Q: What chemical problem does this site pose?

A: The target, a DUF1499 domain-containing protein from Bacillaceae, offers a site made largely of loops, where leucines and aromatic rings lie among charged groups. A binder has to cover greasy surface without stranding polar atoms away from water. All structures and outcomes here are computed, and nothing has been measured.

Q: The target sequence is: MSKSYHGVKDGQLAECPNSPNCVSTQTEKSDKQMQPLPFTGDLAETRRRLKQILNDMDRTSIEMETDTYIHAIVTTKLLRFKDDIEFYLDEQEGLVHFRSASRVGYSDLGVNRKRMENISELYQRRNEEEKA

The starting design, a 78-residue minibinder, is: QEEELIKLAAEIFKLFLENRPGKEEVFARIRQAVENKDDEELEKLYEIVKDAFKKLGYDDEAIEEIFMAVIALIEASQ

Predicted starting complex, target first:
Amino acid sequence: MSKSYHGVKDGQLAECPNSPNCVSTQTEKSDKQMQPLPFTGDLAETRRRLKQILNDMDRTSIEMETDTYIHAIVTTKLLRFKDDIEFYLDEQEGLVHFRSASRVGYSDLGVNRKRMENISELYQRRNEEEKA
Amino acid sequence: QEEELIKLAAEIFKLFLENRPGKEEVFARIRQAVENKDDEELEKLYEIVKDAFKKLGYDDEAIEEIFMAVIALIEASQ
Repeated sequence: MSKSYHGVKDGQLAECPNSPNCVSTQTEKSDKQMQPLPFTGDLAETRRRLKQILNDMDRTSIEMETDTYIHAIVTTKLLRFKDDIEFYLDEQEGLVHFRSASRVGYSDLGVNRKRMENISELYQRRNEEEKA
Repeated sequence: QEEELIKLAAEIFKLFLENRPGKEEVFARIRQAVENKDDEELEKLYEIVKDAFKKLGYDDEAIEEIFMAVIALIEASQ
């Protein structure tokens, strides 16, 4: 079951399941792997920026957050299924790790990867706009 | 309840395909690709289905949703 994929244990987000509907910066599965994001500023600034991006996304709500962890849920437009987005802010390395996984289905047709690519792009762009 | 929504999505998908030539071939290919875990074939079939659904006014997000639900139902039924 997938009950162990929310939260952080020993600096790690949960491993992706065998189904192809998950991507992560911390998975051993190369076809699911993505690159972590660098911090910008300190922990609090990094977390604030991620929250602003999530709050601007359609049908997305933050379900839980701590100083180093954010869990958001995306609800799909037509069928109202839920996808989980998790961020782990690793202060020692200055890296934002993340995991995006669908609760429904087997193949994601690249949806989770595309979502995280869009978030990563917004993260880089919003950071520059705020510094300007 | 998620299983019920997946079944509904599969029925919607089947109804839209029923109005197109070659619909049973496409559905059979999807089922076969799911059974064989053939991700490359699923991507090819998705592009075919996407064209049909776009003509009916669905956007890419909705089409992806419906297609993934169909795959999930087929996988669960095996």

The first design makes the binder mutations I6V+D39N+E64V, in helices 1, 3 and 4. What happens?

A: The start has no reliable pose, so the old contacts are unknown. Predicted affinity is higher, and this becomes the parent, the design that later mutations build on. V6 rests on target F81, V64 on target L109, and N39 lies against target P20 while hydrogen-bonding to S107. Shedding two negative charges may suit these largely nonpolar surroundings, though no one mutation can be credited.

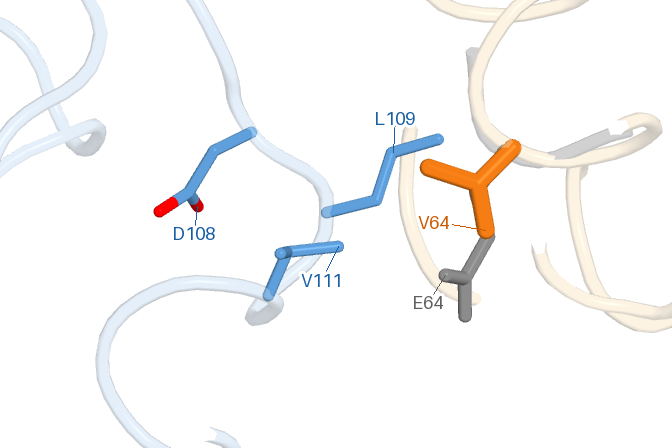
E64V beside target D108, L109 and V111, with the old side chain gray, the new one orange and target residues blue. Dashes in these pictures mark polar contacts in a single prediction; some don't hold up in repeat predictions, and the text doesn't count them.

Q: What about L5F+Y46M+E65Q?

A: Binder L5 grazes target L79, and Y46 leans on target L109. E65 lies along target T76, L78 and L79, hydrogen-bonding to T76 and the backbone of K77, L78 and L79. The design is disfavored by the calculation and dropped. No dependable pose remains. Glutamine may be a poorer partner for backbone NH groups than a carboxylate, but the other mutations could also matter.

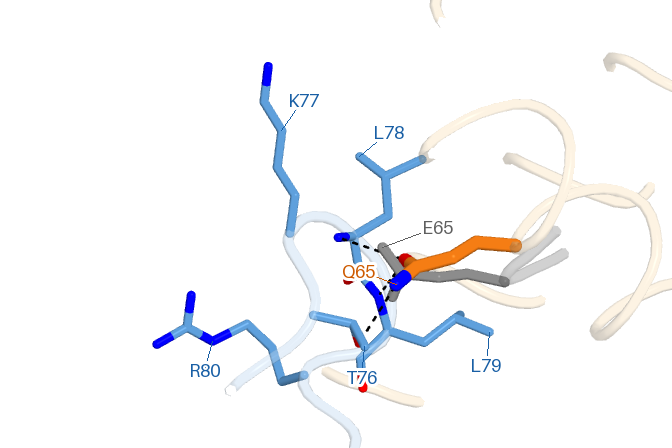
E65Q with target T76, K77, L78, L79 and R80.

Q: And V6F+E43L+I71N?

A: Binder V6 sits on target F81, E43 skims target L109 and G110, and I71 brushes target Y106, S107 and L109. Predicted affinity is about the same, so the parent stays. F6 adds target V104 and L43 settles on L109, while N71 loses L109. Gains and losses may cancel.

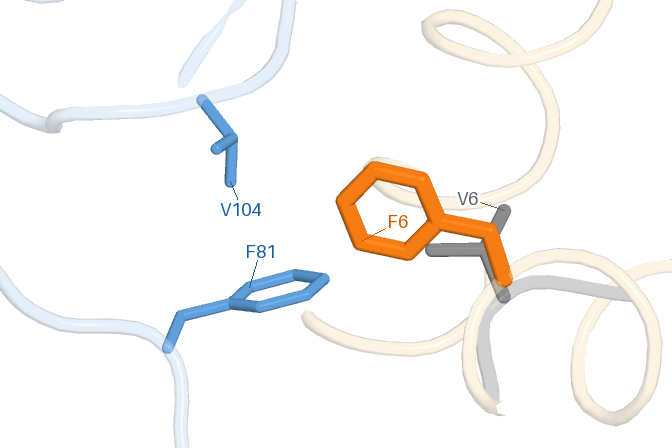
V6F with target F81 and V104.

Q: How does A9G+K37H+N39D+E75I fare?

A: Binder A9 touches target L79, and N39 holds target P20 and S107. K37, in a loop, lies on target Y106 and hydrogen-bonds to it through backbone, while E75 just reaches target G105 and Y106. The calculation shows no real preference, and the parent is kept. G9 loosens and D39 loses the S107 bond. Perhaps in compensation, H37 bonds to Y106, I75 lies against it, and binder L5 and L8 close on L79.

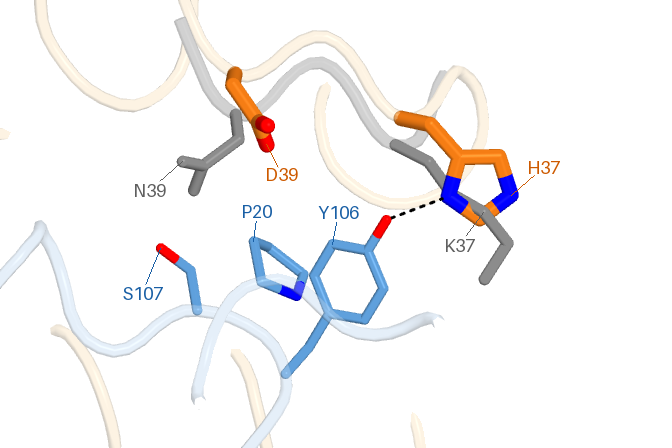
N39D and K37H with target P20, Y106 and S107.

Q: What does K37M+E43R+Y46H do?

A: Binder K37 lies on target Y106, while E43 and Y46, both in helix 3, border target L109. Predicted affinity is much lower, and the design is discarded. With the pose uncertain, I can only infer that arginine and histidine make poor surroundings for that leucine.

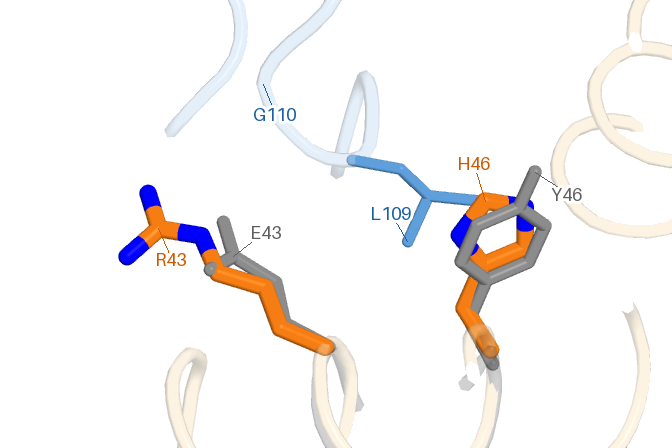
Y46H and E43R with target L109 and G110.

Q: Next is L42A+E65I+I71V.

A: Binder L42 and I71 lightly touch target Y106, S107 and L109, and E65 bonds to the target's K77–L79 backbone. The calculation strongly disfavors this set, so the parent stands. No trustworthy pose emerges. Isoleucine's side chain cannot accept hydrogen bonds, and the two smaller residues may leave gaps.

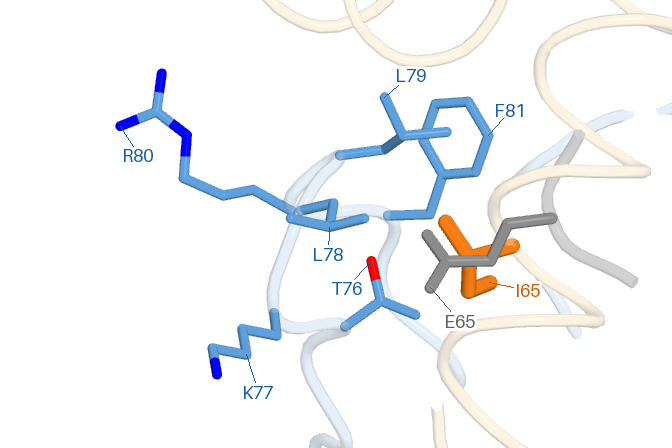
E65I with target T76, K77, L78, L79, R80 and F81.

Q: What about L5V+E43K+V64I?

A: Binder L5 grazes target L79, E43 skims target L109 and G110, and V64 rests on L109. Predicted affinity is essentially unchanged, and the mutations are not kept. V5 sits on L79, I64 shifts to target V111, and K43 makes no lasting contact. A positive charge at 43 thus seems tolerable, at least here.

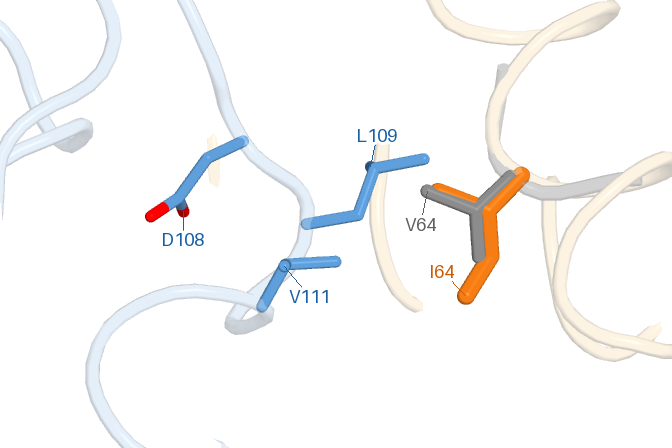
V64I with target D108, L109 and V111.

Q: And E61R+I71L, both in helix 4?

A: Binder E61 forms a salt bridge with target R59 and bonds to the backbone of target K77. I71 brushes target Y106, S107 and L109. The pair is disfavored by the calculation and set aside. The pose becomes unreliable, plausibly because R61 brings positive charge toward two basic target residues, though I71L may contribute.

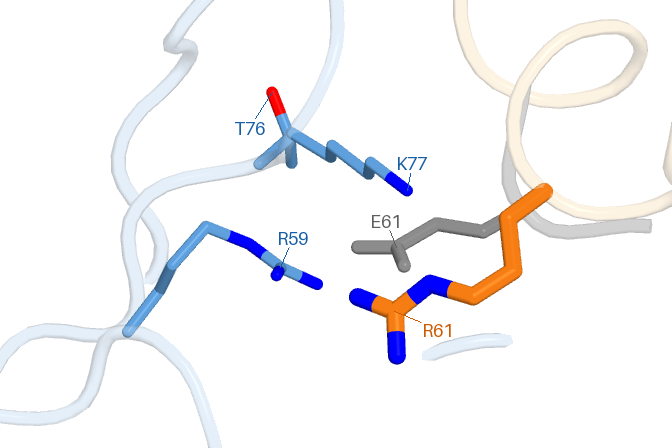
E61R with target R59, T76 and K77.

Q: What comes of K37F+E43W+M68F?

A: Binder K37 touches target Y106, E43 skims target L109 and G110, and M68 nestles against target F81, D108 and L109. Predicted affinity is far lower, leaving the parent in place. There is no credible pose to inspect, but three rigid aromatics may be too bulky for these spaces.

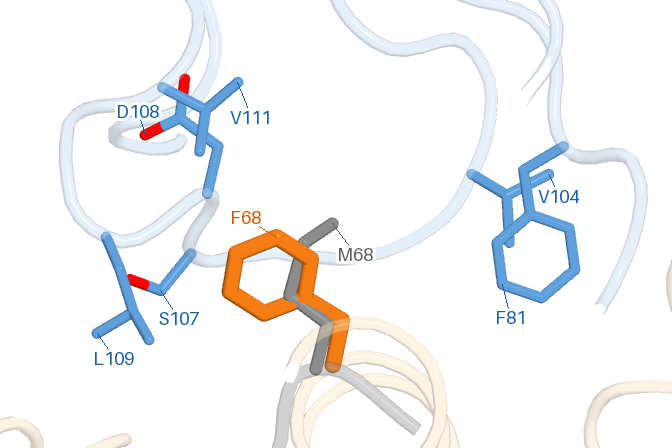
M68F with target F81, V104, S107, D108, L109 and V111.

Q: What about E43M alone?

A: Binder E43 makes only glancing contact with target L109 and G110. This mutation is favored by the calculation and gives the new parent. M43 presses against L109, and here the credit is unambiguous. A flexible nonpolar chain probably covers the leucine better than a carboxylate. Leucine made the same contact earlier without a net gain, but two other mutations accompanied it.

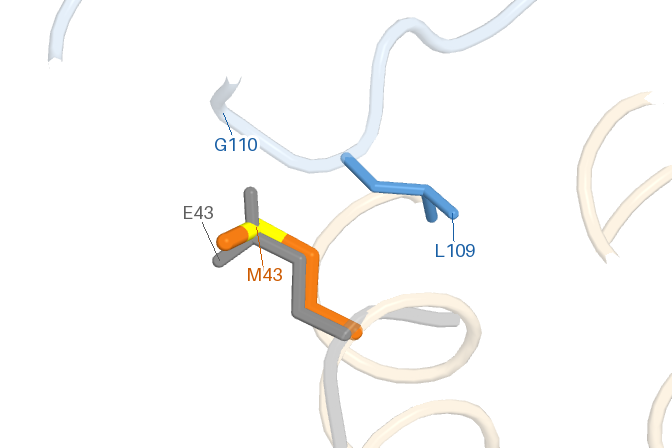
E43M with target L109 and G110.

Q: How does L5I+V6E+K37E+E65Y do?

A: Binder L5 grazes target L79, V6 and K37 lie on target F81 and Y106 respectively, and E65 holds the target's K77–L79 backbone. Predicted affinity is much lower, and none of these is retained. The pose cannot be trusted. Likely costs are putting acids beside aromatic rings and removing the carboxylate at 65.

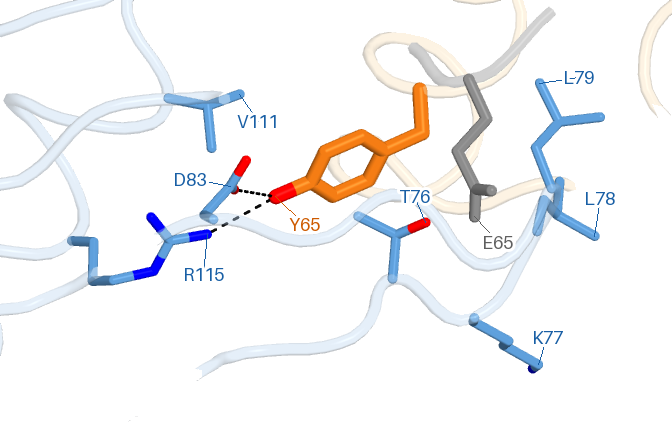
E65Y with target T76, K77, L78, L79, D83, V111 and R115.

Q: And K54L+F67M?

A: Binder K54, in helix 3, has no consistent target contact, while F67, in helix 4, lies on target L109. The calculation favors the pair, which is carried forward. M67 keeps L109, and L54 stays off the interface. Binder V64 and I71 draw closer to L109, and I71 to target Y106, although binder K37 and E61 lose their backbone-mediated bonds. Methionine may let its neighbors settle, but an indirect effect of L54 is possible.

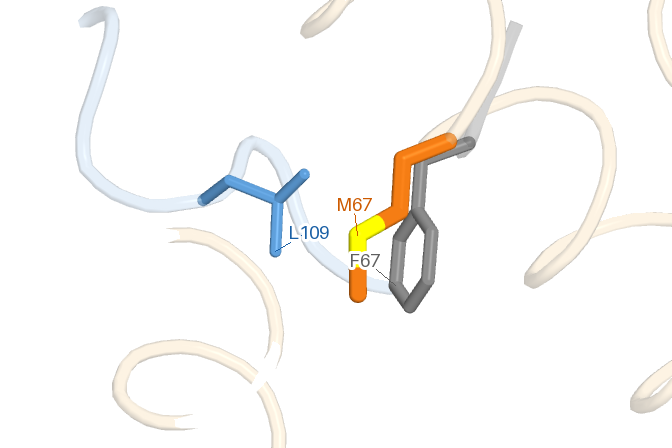
F67M with target L109.

Q: What about Q1S+D60E+A69G?

A: Binder Q1 and D60 make no regular contact, and A69 just reaches target L79. Predicted affinity hardly moves, so the parent stays. S1 and E60 remain uninvolved, and G69 skims target L79 and F81. Binder K37 and E75 gain bonds to target Y106, while binder D59, E61 and I66 lose contacts with target K77 or L78, apparently an even trade.

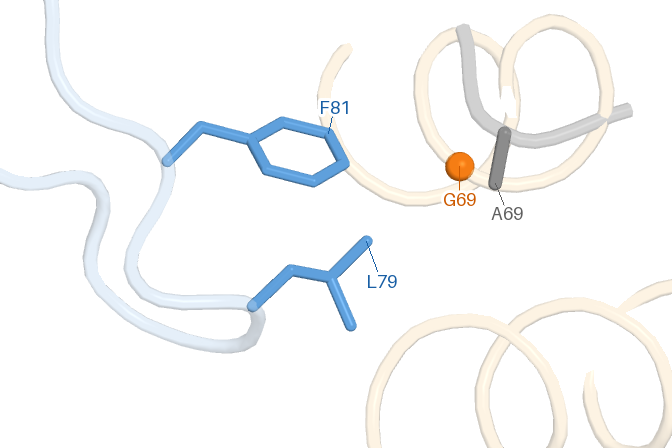
A69G with target L79 and F81.

Q: Next is L5N+A62D+M68L+A72Y.

A: Binder L5, A62 and A72 only brush target L79, L78 and G105 respectively, and M68 touches target F81, D108 and L109. Predicted affinity is higher, making this the parent. D62 forms a salt bridge with target K77 and lies on L78. L68 keeps D108 and L109, while Y72 takes over F81 and reaches target V104. N5 skims the target's L78–R80 stretch, and binder E75 bonds to the backbone of target Y106. The charge pairing and aromatic contact are both plausible contributors.

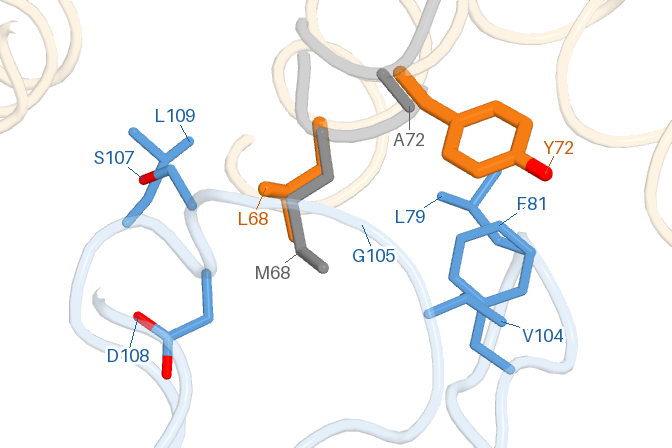
M68L and A72Y with target L79, F81, V104, G105, S107, D108 and L109.

Q: And L8R+A9E, in helix 1?

A: Binder L8 has no stable contact, and A9 now only grazes target L79. The design is favored by the calculation and replaces the parent. R8 hydrogen-bonds to the backbone of target L78, and E9 lies across L78 and L79. Binder N5 gains a bond to the L79 backbone, and E75 one to that of target S107. Long polar side chains probably suit this loop because they can reach its backbone or cover its leucines with their carbon segments.

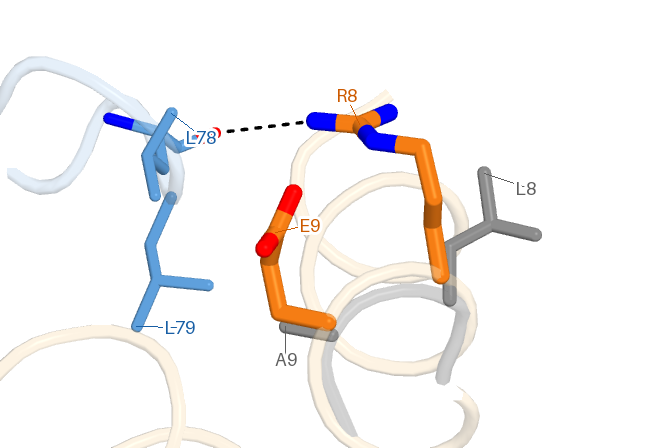
A9E and L8R with target L78 and L79.

Q: What do D60E+A69G do in this parent?

A: Binder D60 is still off the interface, but A69 now sits against target L79. Predicted affinity is lower, and the pair is dropped. E60 gains nothing, G69 scarcely reaches L79, binder N5 loses its hold on L79, and binder E2 leaves target F81. Both mutations were tolerated earlier alongside Q1S, so alanine's methyl group may matter more once it is engaged. Glycine can also loosen a helix.

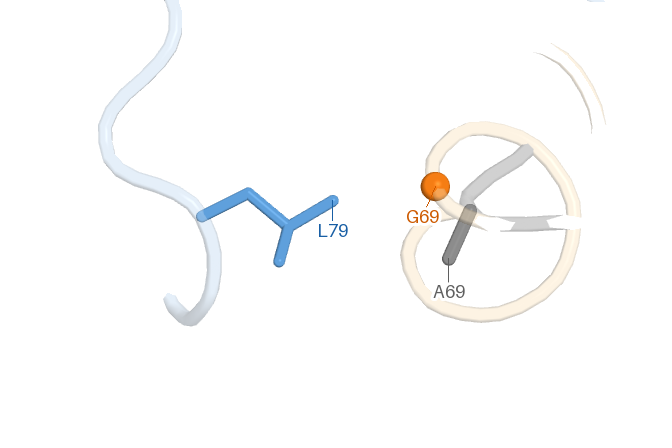
A69G with target L79.

Q: What about Q1S+E2I+E11K?

A: Of these binder residues, only E2 has a steady contact, with target F81. The calculation favors the design, and it becomes the parent. I2 stays on F81, while S1 and K11 remain unengaged. Binder Y72 loses target V104, and E75 loses its bond to target S107. Isoleucine may suit the ring better than glutamate, but the contacts alone do not explain the gain.

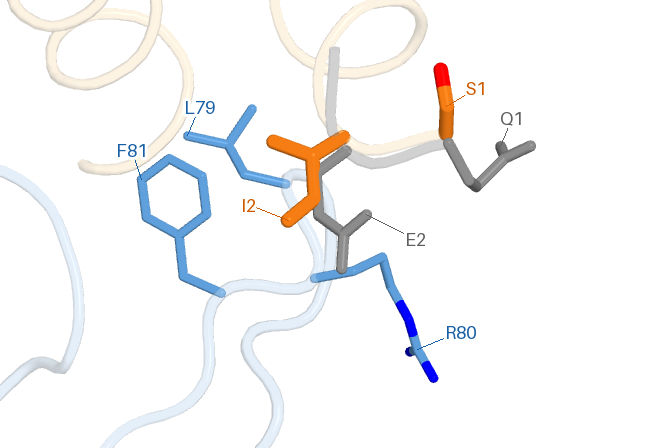
E2I and Q1S with target L79, R80 and F81.

Q: And V6I+R8Y+E65R?

A: Binder V6 rests on target F81, R8 bonds to the backbone of target L78, and E65 grips the target's T76–L79 stretch. This design is strongly disfavored by the calculation and is not kept. I6 and Y8 make no persistent contact, binder I2 slides from F81 to L79, and binder N5 lets go of L79. R65 loses the hydrogen bonds and brings its positive charge near target K77, which probably accounts for some of the drop.

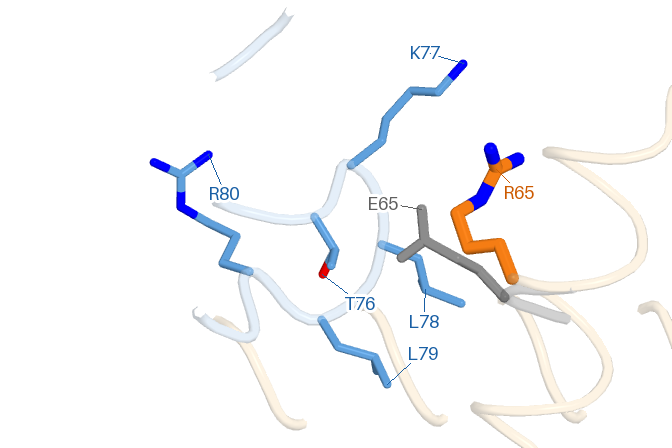
E65R with target T76, K77, L78, L79 and R80.

Q: Which design is best overall?

A: The parent formed by Q1S+E2I+E11K. Its interface is modelled with confidence, and its predicted affinity is far higher than the start's.

Its sequence is: SIEENVKREAKIFKLFLENRPGKEEVFARIRQAVENKDNEELMKLYEIVKDAFLKLGYDDEDIVEIMLAVIYLIEASQ

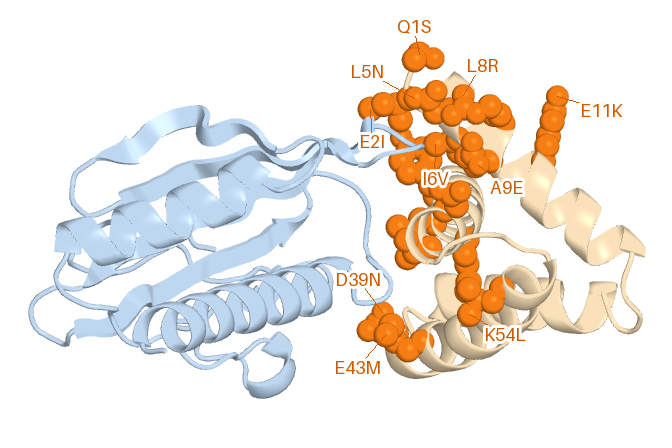
The final complex, with the target pale blue, the binder pale orange and side chains that differ from the start as orange spheres.

Q: What does this target want from a binder?

A: The predictions favor a nonpolar cradle for target L109, built from binder M43, Y46, V64, M67, L68 and I71, with methionine at 43 the one gain tested alone. Target F81 takes hydrophobic partners in binder I2, V6 and Y72. Binder N39 hydrogen-bonds to target S107, while binder K37 and E75 flank target Y106.

At the target's K77–L79 loop, the predictions favor polar and nonpolar contacts together. Binder E65, N5 and R8 bond to its backbone, binder E9 and A69 cover its leucines, and the binder's acidic E61 and D62 pair with target R59 and K77.

They argue most consistently against replacing binder E65: every design that does so has lower predicted affinity, though always alongside other mutations. With the same caveat, they discourage positive charge at binder 61, an acid at 6, bulky aromatics together at 37, 43 and 68, and glycine at 69 once that position rests on target L79.